# Nanobody variants against Enterococcus guanylate kinase

Target, guanylate kinase from Enterococcus: MNHCYLFIGPSGSGKTTLAEKAFNPEQKIISYTTRAPRENEEHGRDYYFVSKKEFKQMVNHDQFAEYDVYDDHFYGIAKSTLSEALAIGDCYDPITTTGFINLYRVFGEQMVPIWINISRETMITRLEKRASAGDLERRLAIFQEDQESLERLKKFPNLIEIDGETSLDSMLSQLRQALK

Starting nanobody, numbered sequentially along the chain: QVQLQESGGGLVQAGGSLRLSCTTSGFTSGIVILSWFRQAPGEEREFVGAIDTVVEKTDYADSVEGRFTISRDNAKNTFYLQMNSLKTEDTAVYYCARSSSTLGFSRDPDDQYVWGQGTQVTVSS

Here is the predicted structure of the unmutated complex.
Amino acid sequence: MNHCYLFIGPSGSGKTTLAEKAFNPEQKIISYTTRAPRENEEHGRDYYFVSKKEFKQMVNHDQFAEYDVYDDHFYGIAKSTLSEALAIGDCYDPITTTGFINLYRVFGEQMVPIWINISRETMITRLEKRASAGDLERRLAIFQEDQESLERLKKFPNLIEIDGETSLDSMLSQLRQALK
Amino acid sequence: QVQLQESGGGLVQAGGSLRLSCTTSGFTSGIVILSWFRQAPGEEREFVGAIDTVVEKTDYADSVEGRFTISRDNAKNTFYLQMNSLKTEDTAVYYCARSSSTLGFSRDPDDQYVWGQGTQVTVSS
Repeated sequence: MNHCYLFIGPSGSGKTTLAEKAFNPEQKIISYTTRAPRENEEHGRDYYFVSKKEFKQMVNHDQFAEYDVYDDHFYGIAKSTLSEALAIGDCYDPITTTGFINLYRVFGEQMVPIWINISRETMITRLEKRASAGDLERRLAIFQEDQESLERLKKFPNLIEIDGETSLDSMLSQLRQALK
Repeated sequence: QVQLQESGGGLVQAGGSLRLSCTTSGFTSGIVILSWFRQAPGEEREFVGAIDTVVEKTDYADSVEGRFTISRDNAKNTFYLQMNSLKTEDTAVYYCARSSSTLGFSRDPDDQYVWGQGTQVTVSS
């Protein structure tokens, strides 16, 4: 049985780097977006770029397993995209906790959540480049949101937890051991 | 984390109207499904209505259909529950909630939501 491995964790956690080391680029799920393509992006490779009208029609015809709004643009993963990818082999995507939950409701245990654990101190250190000393409340809110995401994920019996305090090579070894 | 805060509750006579607000803030992406629930004393939370912000569709409980309307103001990151023709049985604490599902509306209060703190609405006869 083929699986989709869904990498979940805070922005900048190394989840994308780990995923790209563990899987070939062809295994990544291609999402739909209403955002305009950037200079180096190509339809069918980076995203399926569609209009808001087209996206809404897909929502109304129940074609998405998951969809979301980010920065006034829509993003979605089509049911057919996942079904076709799973028919070929294993696949992966970096995703939010809510995105994973939505996919799991449609595809069940073929959706495998991978959480990258890092300490509160590591989170604060990474945020120091973005924030002044007066940004403590924002840092604490981000940390609590990450902790609440893990608590939601612990309800799923197939959760894989990776120690993100370790090196990339160690994280990759942990992941490969969990997938045996 | 998205923060949800309700306001606009109060005391109103039967037949009257109130407009509740749900202000959203946080570091996360936007809200796809925003729901309203209510809880009378000694009762379980009861679905009132919801809006899907992508397709702008709404869903309402039978008990409030035609009397309550959900809308939003994108500029203010605010959702509204306009409650008209209020009845004494509408007395409850009203909650807004962010749904974890984008596959259609859920009316089950035991589904995973991020909840606001609630605002009291009291309808006197």

All structures and binding effects described here come from computation, not measurement.

1. What does Val32Gly/Asp52Ile/Asp111Glu do for the starting nanobody, which the model cannot place reliably on the target? Predicted binding is weaker, so the start remains the baseline, the design on which the next variant is built. With one mutation in each binding loop (CDR), the variant also lacks a dependable pose, leaving no contacts to explain the loss.

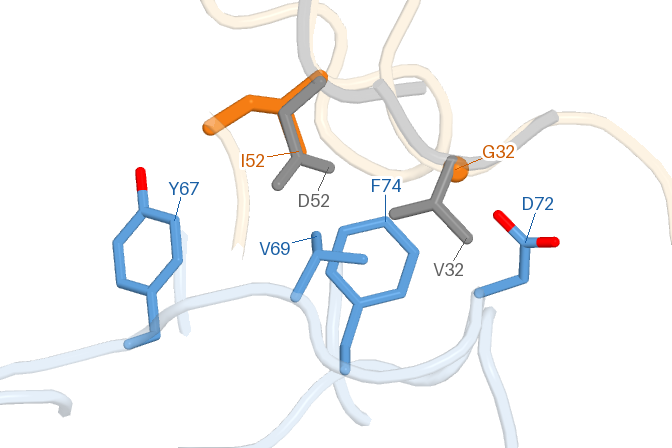
Val32Gly and Asp52Ile near target Tyr67, Val69 and Phe74, with the old binder laid onto the new pose; old side chains are gray, new ones orange and target residues blue. Here and below, any dashes link polar atoms that lie close in one sampled model; the text follows the consensus of the predictions, so the two can differ.

2. Does Val32Asp/Leu103Asn, which makes two hydrophobic residues polar, help while their contacts are still unknown? The pair is predicted to be harmful and is dropped. The binder's placement remains uncertain, so a cost from losing hydrophobic surface is only a guess.

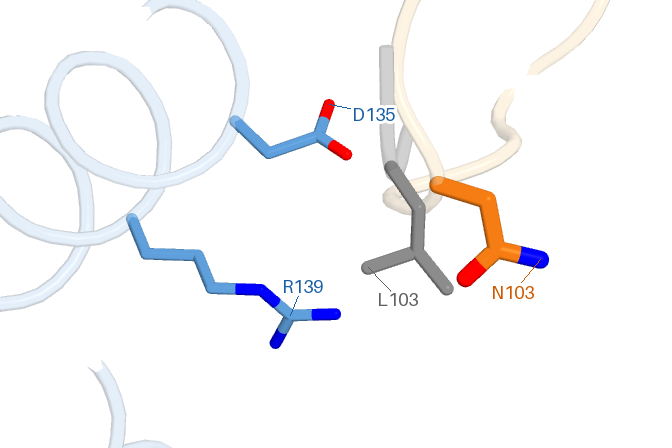
Leu103Asn near target Asp135 and Arg139, with the old binder laid onto the new pose.

3. What about Leu103Ile/Gln112Met, at two CDR3 positions with no established contacts? The modelled interface improves, and this becomes the baseline. The binder now takes a defined position, with its Ile103 against target Ala65, Glu66 and Tyr67, while its Met112 finds no lasting partner. A hydrophobic side chain plausibly suits that target strand, but neither mutation can be credited alone.

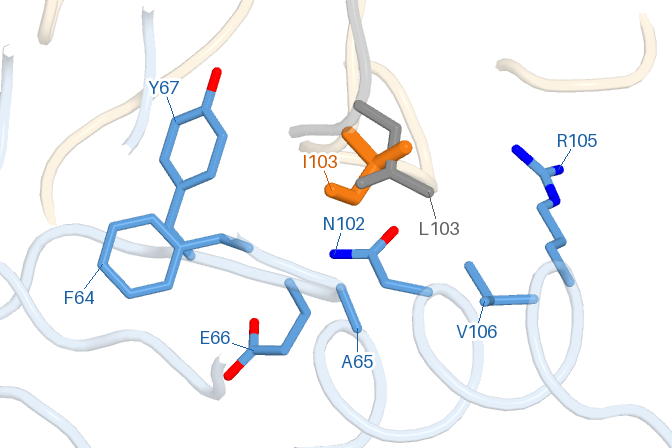
Leu103Ile beside target Ala65, Glu66 and Tyr67.

4. How does Ser29Ala/Tyr113Gly fare, given that the serine grazes target Val69 and Tyr70 and the tyrosine rests on target Arg152? It is less likely to bind, by the model, and the baseline stands. The pose becomes unreliable. Losing the aromatic ring against the arginine is a likely cause, though Ser29Ala may contribute.

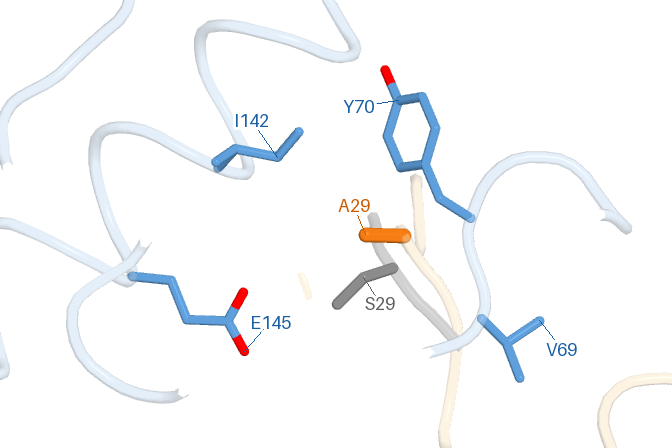
Ser29Ala near target Val69 and Tyr70.

5. What happens with Asp52Asn in CDR2, where the aspartate hydrogen-bonds to target Tyr67? The result is a predicted gain, and the mutation is carried forward. Asn52 keeps that bond; elsewhere, binder Ser100 gains a hydrogen bond to target Arg105, and binder Thr28 loses contact with target Ile142. A neutral amide may be easier to bury beside the tyrosine than a charged carboxylate.

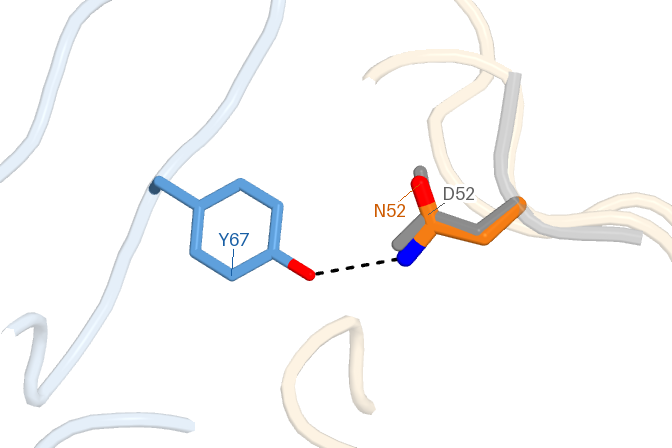
Asp52Asn beside target Tyr67.

6. What follows from Lys57Arg/Ser100Leu/Thr102Ser, when the lysine hydrogen-bonds to target Asn60, the serine to target Arg105, and the threonine to target Tyr67 and Asn102? Predicted binding is about the same, and the baseline is kept. Binder Arg57 still bonds to Asn60, and binder Ser102 retains the bonds involving backbone atoms but lacks the threonine's side-chain bond to Asn102. Binder Leu100 trades the Arg105 bond for a backbone bond to Asn102. These small changes may offset one another.

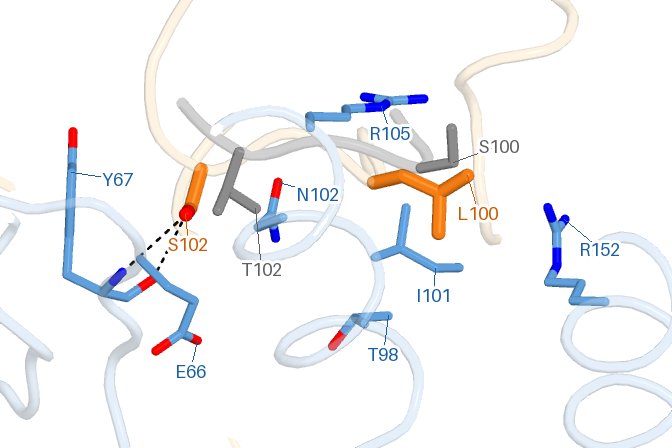
Thr102Ser and Ser100Leu near target Tyr67, Asn102 and Arg105.

7. How does the interface respond to Gly30Thr/Val55Tyr/Ile103Asp, where the glycine shares a backbone hydrogen bond with target Val69, the valine lies against target Lys56 and Val59, and the isoleucine brushes target Ala65 and Asn102? The predicted loss is large, and the variant is discarded. No reliable pose remains. Threonine could restrict the backbone, tyrosine could crowd the target helix, and aspartate could bury a charge, but these effects cannot be separated.

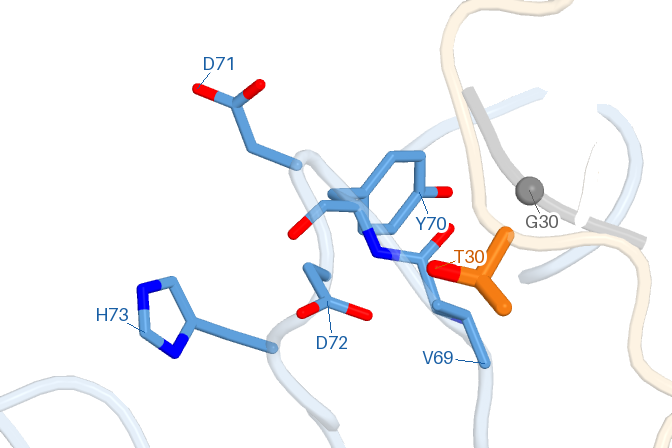
Gly30Thr near target Val69, Tyr70 and Asp71, with the variant laid onto the earlier design's pose.

8. What does Val54Tyr do where the valine nestles among target Phe55, Tyr67 and Phe74? Predicted binding is much weaker, so valine stays. This single mutation leaves the model unable to place the binder with confidence. The aromatic cluster probably has room for a small hydrophobic side chain but not for another ring bearing a hydroxyl.

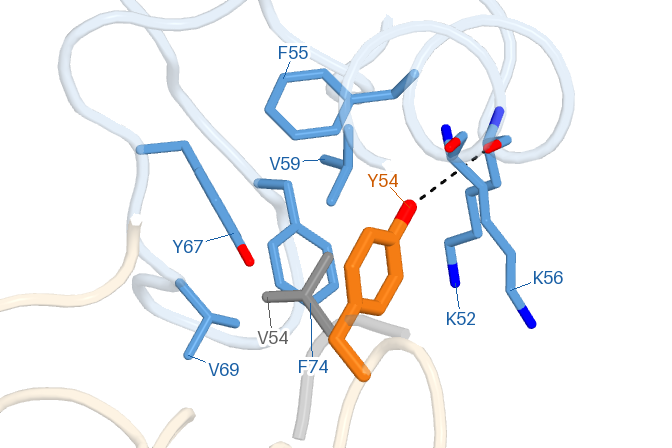
Val54Tyr among target Phe55, Tyr67 and Phe74.

9. Does Phe27Asn/Ser29Gly/Ile103Leu make a difference, with the phenylalanine resting on target Ala141, the serine skimming target Val69, and the isoleucine just reaching target Ala65 and Asn102? The set is predicted to be harmless but brings no clear gain, and is not adopted. Binder Asn27 has no persistent contact, Gly29 lightly meets target Val69 and Tyr70, and Leu103 sits against target Ala65. Closer packing at position 103 may balance the loss at 27, or both may matter little.

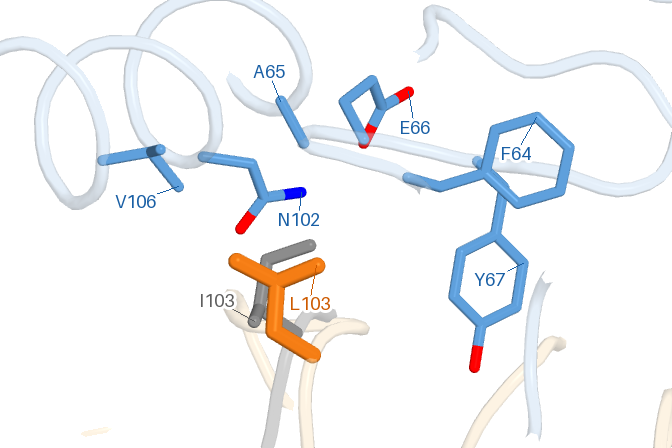
Ile103Leu near target Ala65, Tyr67 and Asn102.

10. What comes of Thr28Ile/Asn52Pro/Tyr113Asn, which replaces a threonine grazing target Tyr70, Asp71 and Arg138, an asparagine bonded to target Tyr67, and a tyrosine lying on target Arg152? The modelled interface deteriorates sharply, and the baseline holds. There is no trustworthy pose to inspect. Proline cannot supply the asparagine's side-chain hydrogen bond and may distort CDR2, while position 113 again loses its ring; either could contribute.

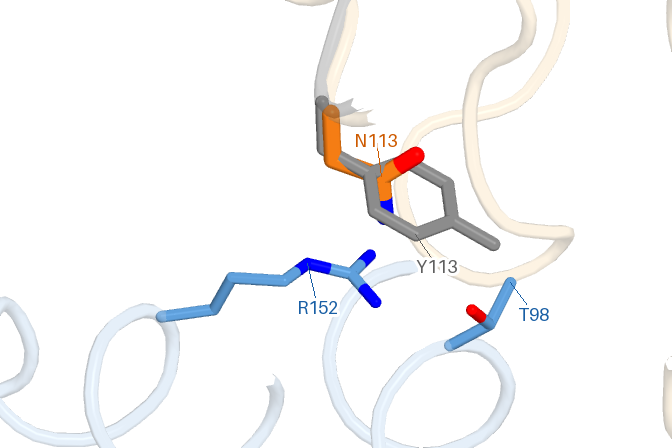
Tyr113Asn near target Thr98 and Arg152, with the variant laid onto the earlier design's pose.

11. What is the effect of Ser100Ile, which replaces a CDR3 hydroxyl bonded to target Arg105? It is predicted to be helpful and joins the baseline. Ile100 contacts target Thr98, Ile101 and Arg152, and its backbone hydrogen-bonds to target Asn102. Binder Met112 also gains a backbone bond to Arg152, while binder Val54 loses touch with target Phe55. The added hydrophobic packing probably outweighs the lost bond. Shape may matter too, since leucine made no such packing in variant 6.

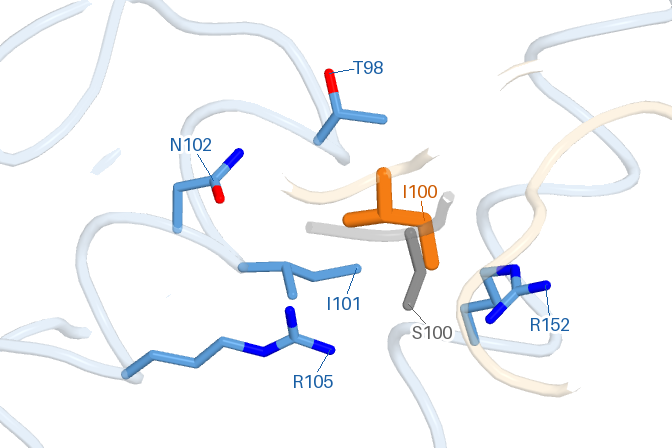
Ser100Ile among target Thr98, Ile101, Asn102 and Arg152.

12. How does Val55Leu, one carbon larger, do where the valine meets target Lys56 and Val59? The variant is far less likely to bind, by the model, and is set aside. Leu55 keeps only the Val59 contact, and binder Lys57 loses its bond to target Asn60, although binder Val2 now reaches target Glu145. The longer side chain may fit this helix poorly and shift CDR2, but the contacts only partly explain so large a loss.

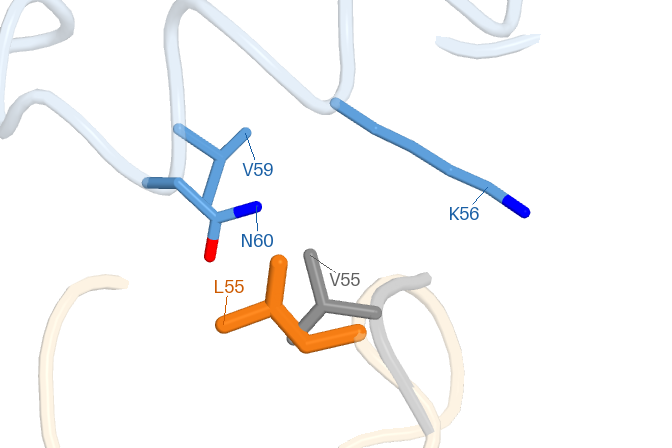
Val55Leu beside target Lys56, Val59 and Asn60.

13. What does Gly26Ser/Ser29Asn/Ile103Leu bring, when the glycine has no regular partner, the serine leans on target Tyr70, and the isoleucine only skims target Ala65, Asn102 and Val106? Predicted binding is stronger, and all three mutations are carried forward. Binder Ser26 remains free of steady contacts, Asn29 stays on Tyr70, and Leu103 settles against target Ala65 and Tyr67. Leucine's fit is a plausible reason, but it was also part of the neutral variant 9, so the credit cannot be assigned.

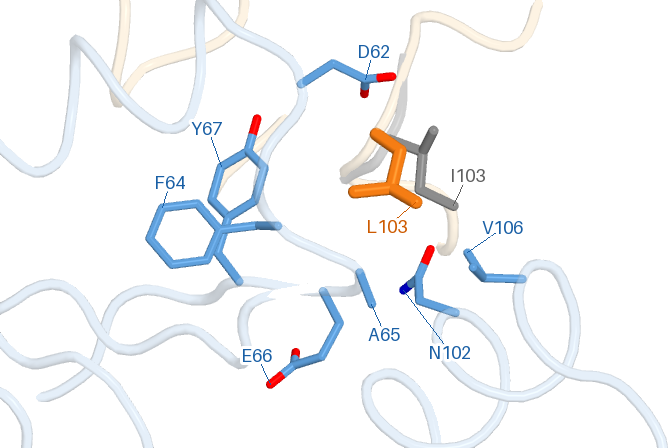
Ile103Leu beside target Ala65, Tyr67, Asn102 and Val106.

14. How does CDR3 take Arg98Phe/Ile100Leu/Tyr113Arg, given the arginine's salt bridge to target Glu145, the isoleucine's contacts with target Ile101, Asn102 and Arg152, and the tyrosine's with target Thr98 and Arg152? A large predicted loss leaves the baseline in place. Binder Phe98 finds no stable partner, Leu100 keeps only the backbone bond to Asn102, and Arg113 puts a positive charge against Arg152. Binder Phe27, Thr102 and Met112 each lose an interaction as well. The broken salt bridge, reduced packing and charge repulsion may all contribute.

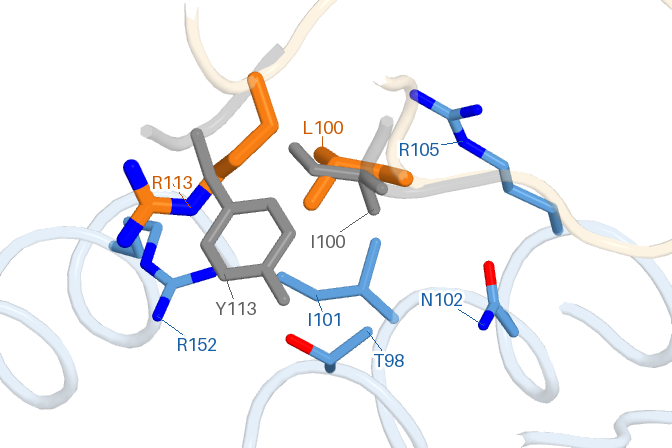
Ile100Leu and Tyr113Arg near target Thr98, Ile101, Asn102 and Arg152.

15. Does Lys57His matter, given that the lysine hydrogen-bonds to target Asn60? The modelled interface is about as good as before, and lysine is retained. His57 makes only glancing contact with Asn60. The bond therefore seems dispensable, perhaps because water can satisfy these polar groups about as well.

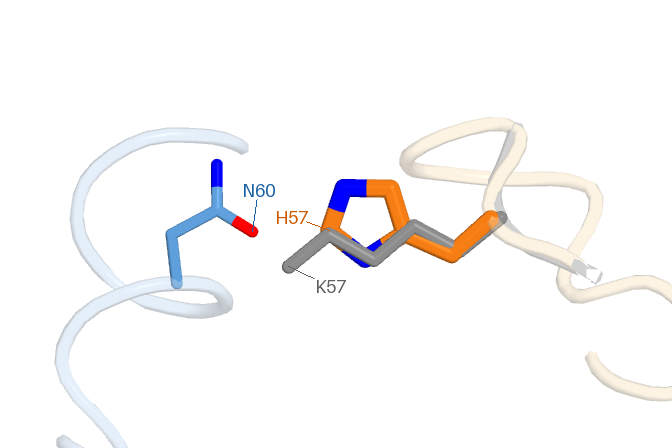
Lys57His beside target Asn60.

16. What about Phe27Met in CDR1, where the ring lies against target Glu137 and Ala141? The mutation is predicted to be harmless, with no clear benefit, so the baseline is unchanged. Met27 holds no consistent contact, while binder Thr28 gains a backbone-to-backbone hydrogen bond with target Asp71. Either that bond compensates or the ring adds little, a reading that also fits variant 9.

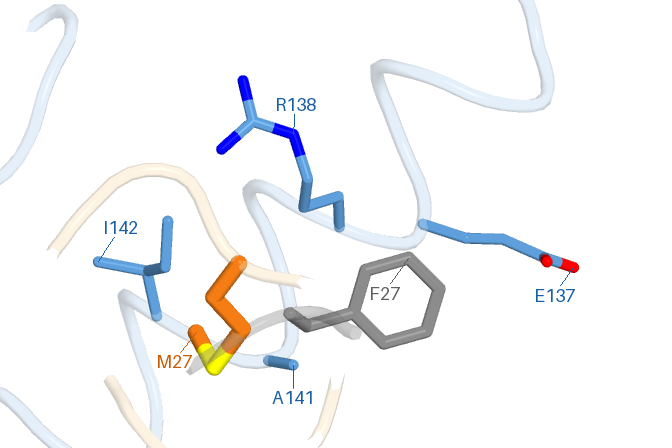
Phe27Met near target Glu137 and Ala141.

17. What results from Val32Ile/Thr102Tyr, when the valine touches target Tyr67 and Asp68, and the threonine sits against Tyr67 while its backbone bonds to that residue and to target Asn102? The pair is predicted to be very harmful and is not kept. Binder Ile32 adds a contact with target Val69, but binder Tyr102, though still against Tyr67, loses the backbone bonds. Binder Leu103 also parts from Tyr67, and binder Met112 loses its bond to target Arg152. The bulky tyrosine probably displaces CDR3, although a role for Val32Ile cannot be excluded.

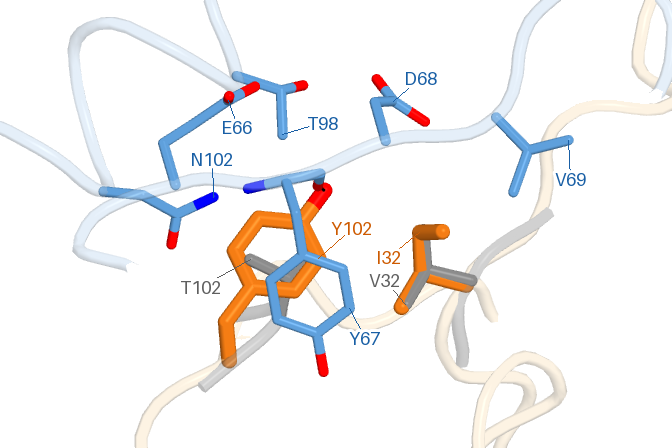
Thr102Tyr and Val32Ile near target Tyr67, Asp68, Val69 and Asn102.

The best design overall is variant 13, whose predicted binding is far stronger than the start's and whose interface is modelled with confidence. It carries Gly26Ser/Ser29Asn/Asp52Asn/Ser100Ile/Gln112Met, with position 103 back at its original leucine.

Its sequence is: QVQLQESGGGLVQAGGSLRLSCTTSSFTNGIVILSWFRQAPGEEREFVGAINTVVEKTDYADSVEGRFTISRDNAKNTFYLQMNSLKTEDTAVYYCARSISTLGFSRDPDDMYVWGQGTQVTVSS

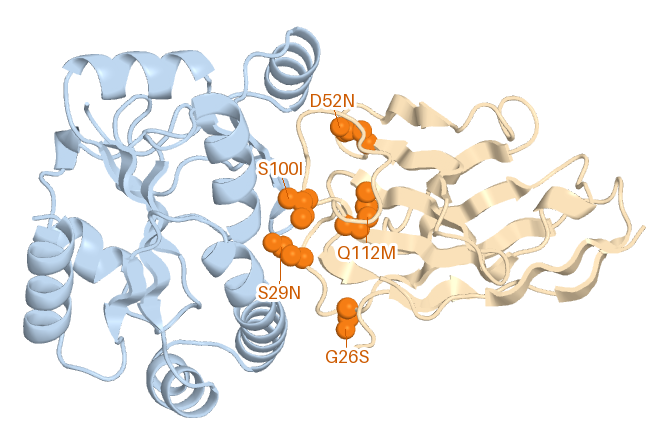
The final complex, with the target pale blue, the binder pale orange and the side chains that differ from the start as orange spheres.

The predictions favor a binder that surrounds target Tyr67 and its strand with modestly sized side chains. On the binder, that means hydrophobic Val32, Val54 and Leu103, a neutral hydrogen-bonding asparagine at 52, and a small residue at 102 whose backbone can reach target Tyr67 and Asn102. Against the neighboring helices, they favor binder Val55 on target Lys56 and Val59, and binder Ile100 and Tyr113 around target Thr98, Ile101 and Arg152. Salt bridges from binder Arg98 to target Glu145 and from binder Asp111 to target Arg105 complete the modelled interface, though neither is tested alone. Binder positions 27 and 57 appear tolerant of change.

The clearest thing to avoid, by the model, is extra bulk at binder positions 54 and 55. Evidence from combined mutations also argues, less directly, against a large ring at 102, proline at 52, a polar or charged residue at 103, and giving up Arg98 or Tyr113, particularly for a positive charge beside target Arg152.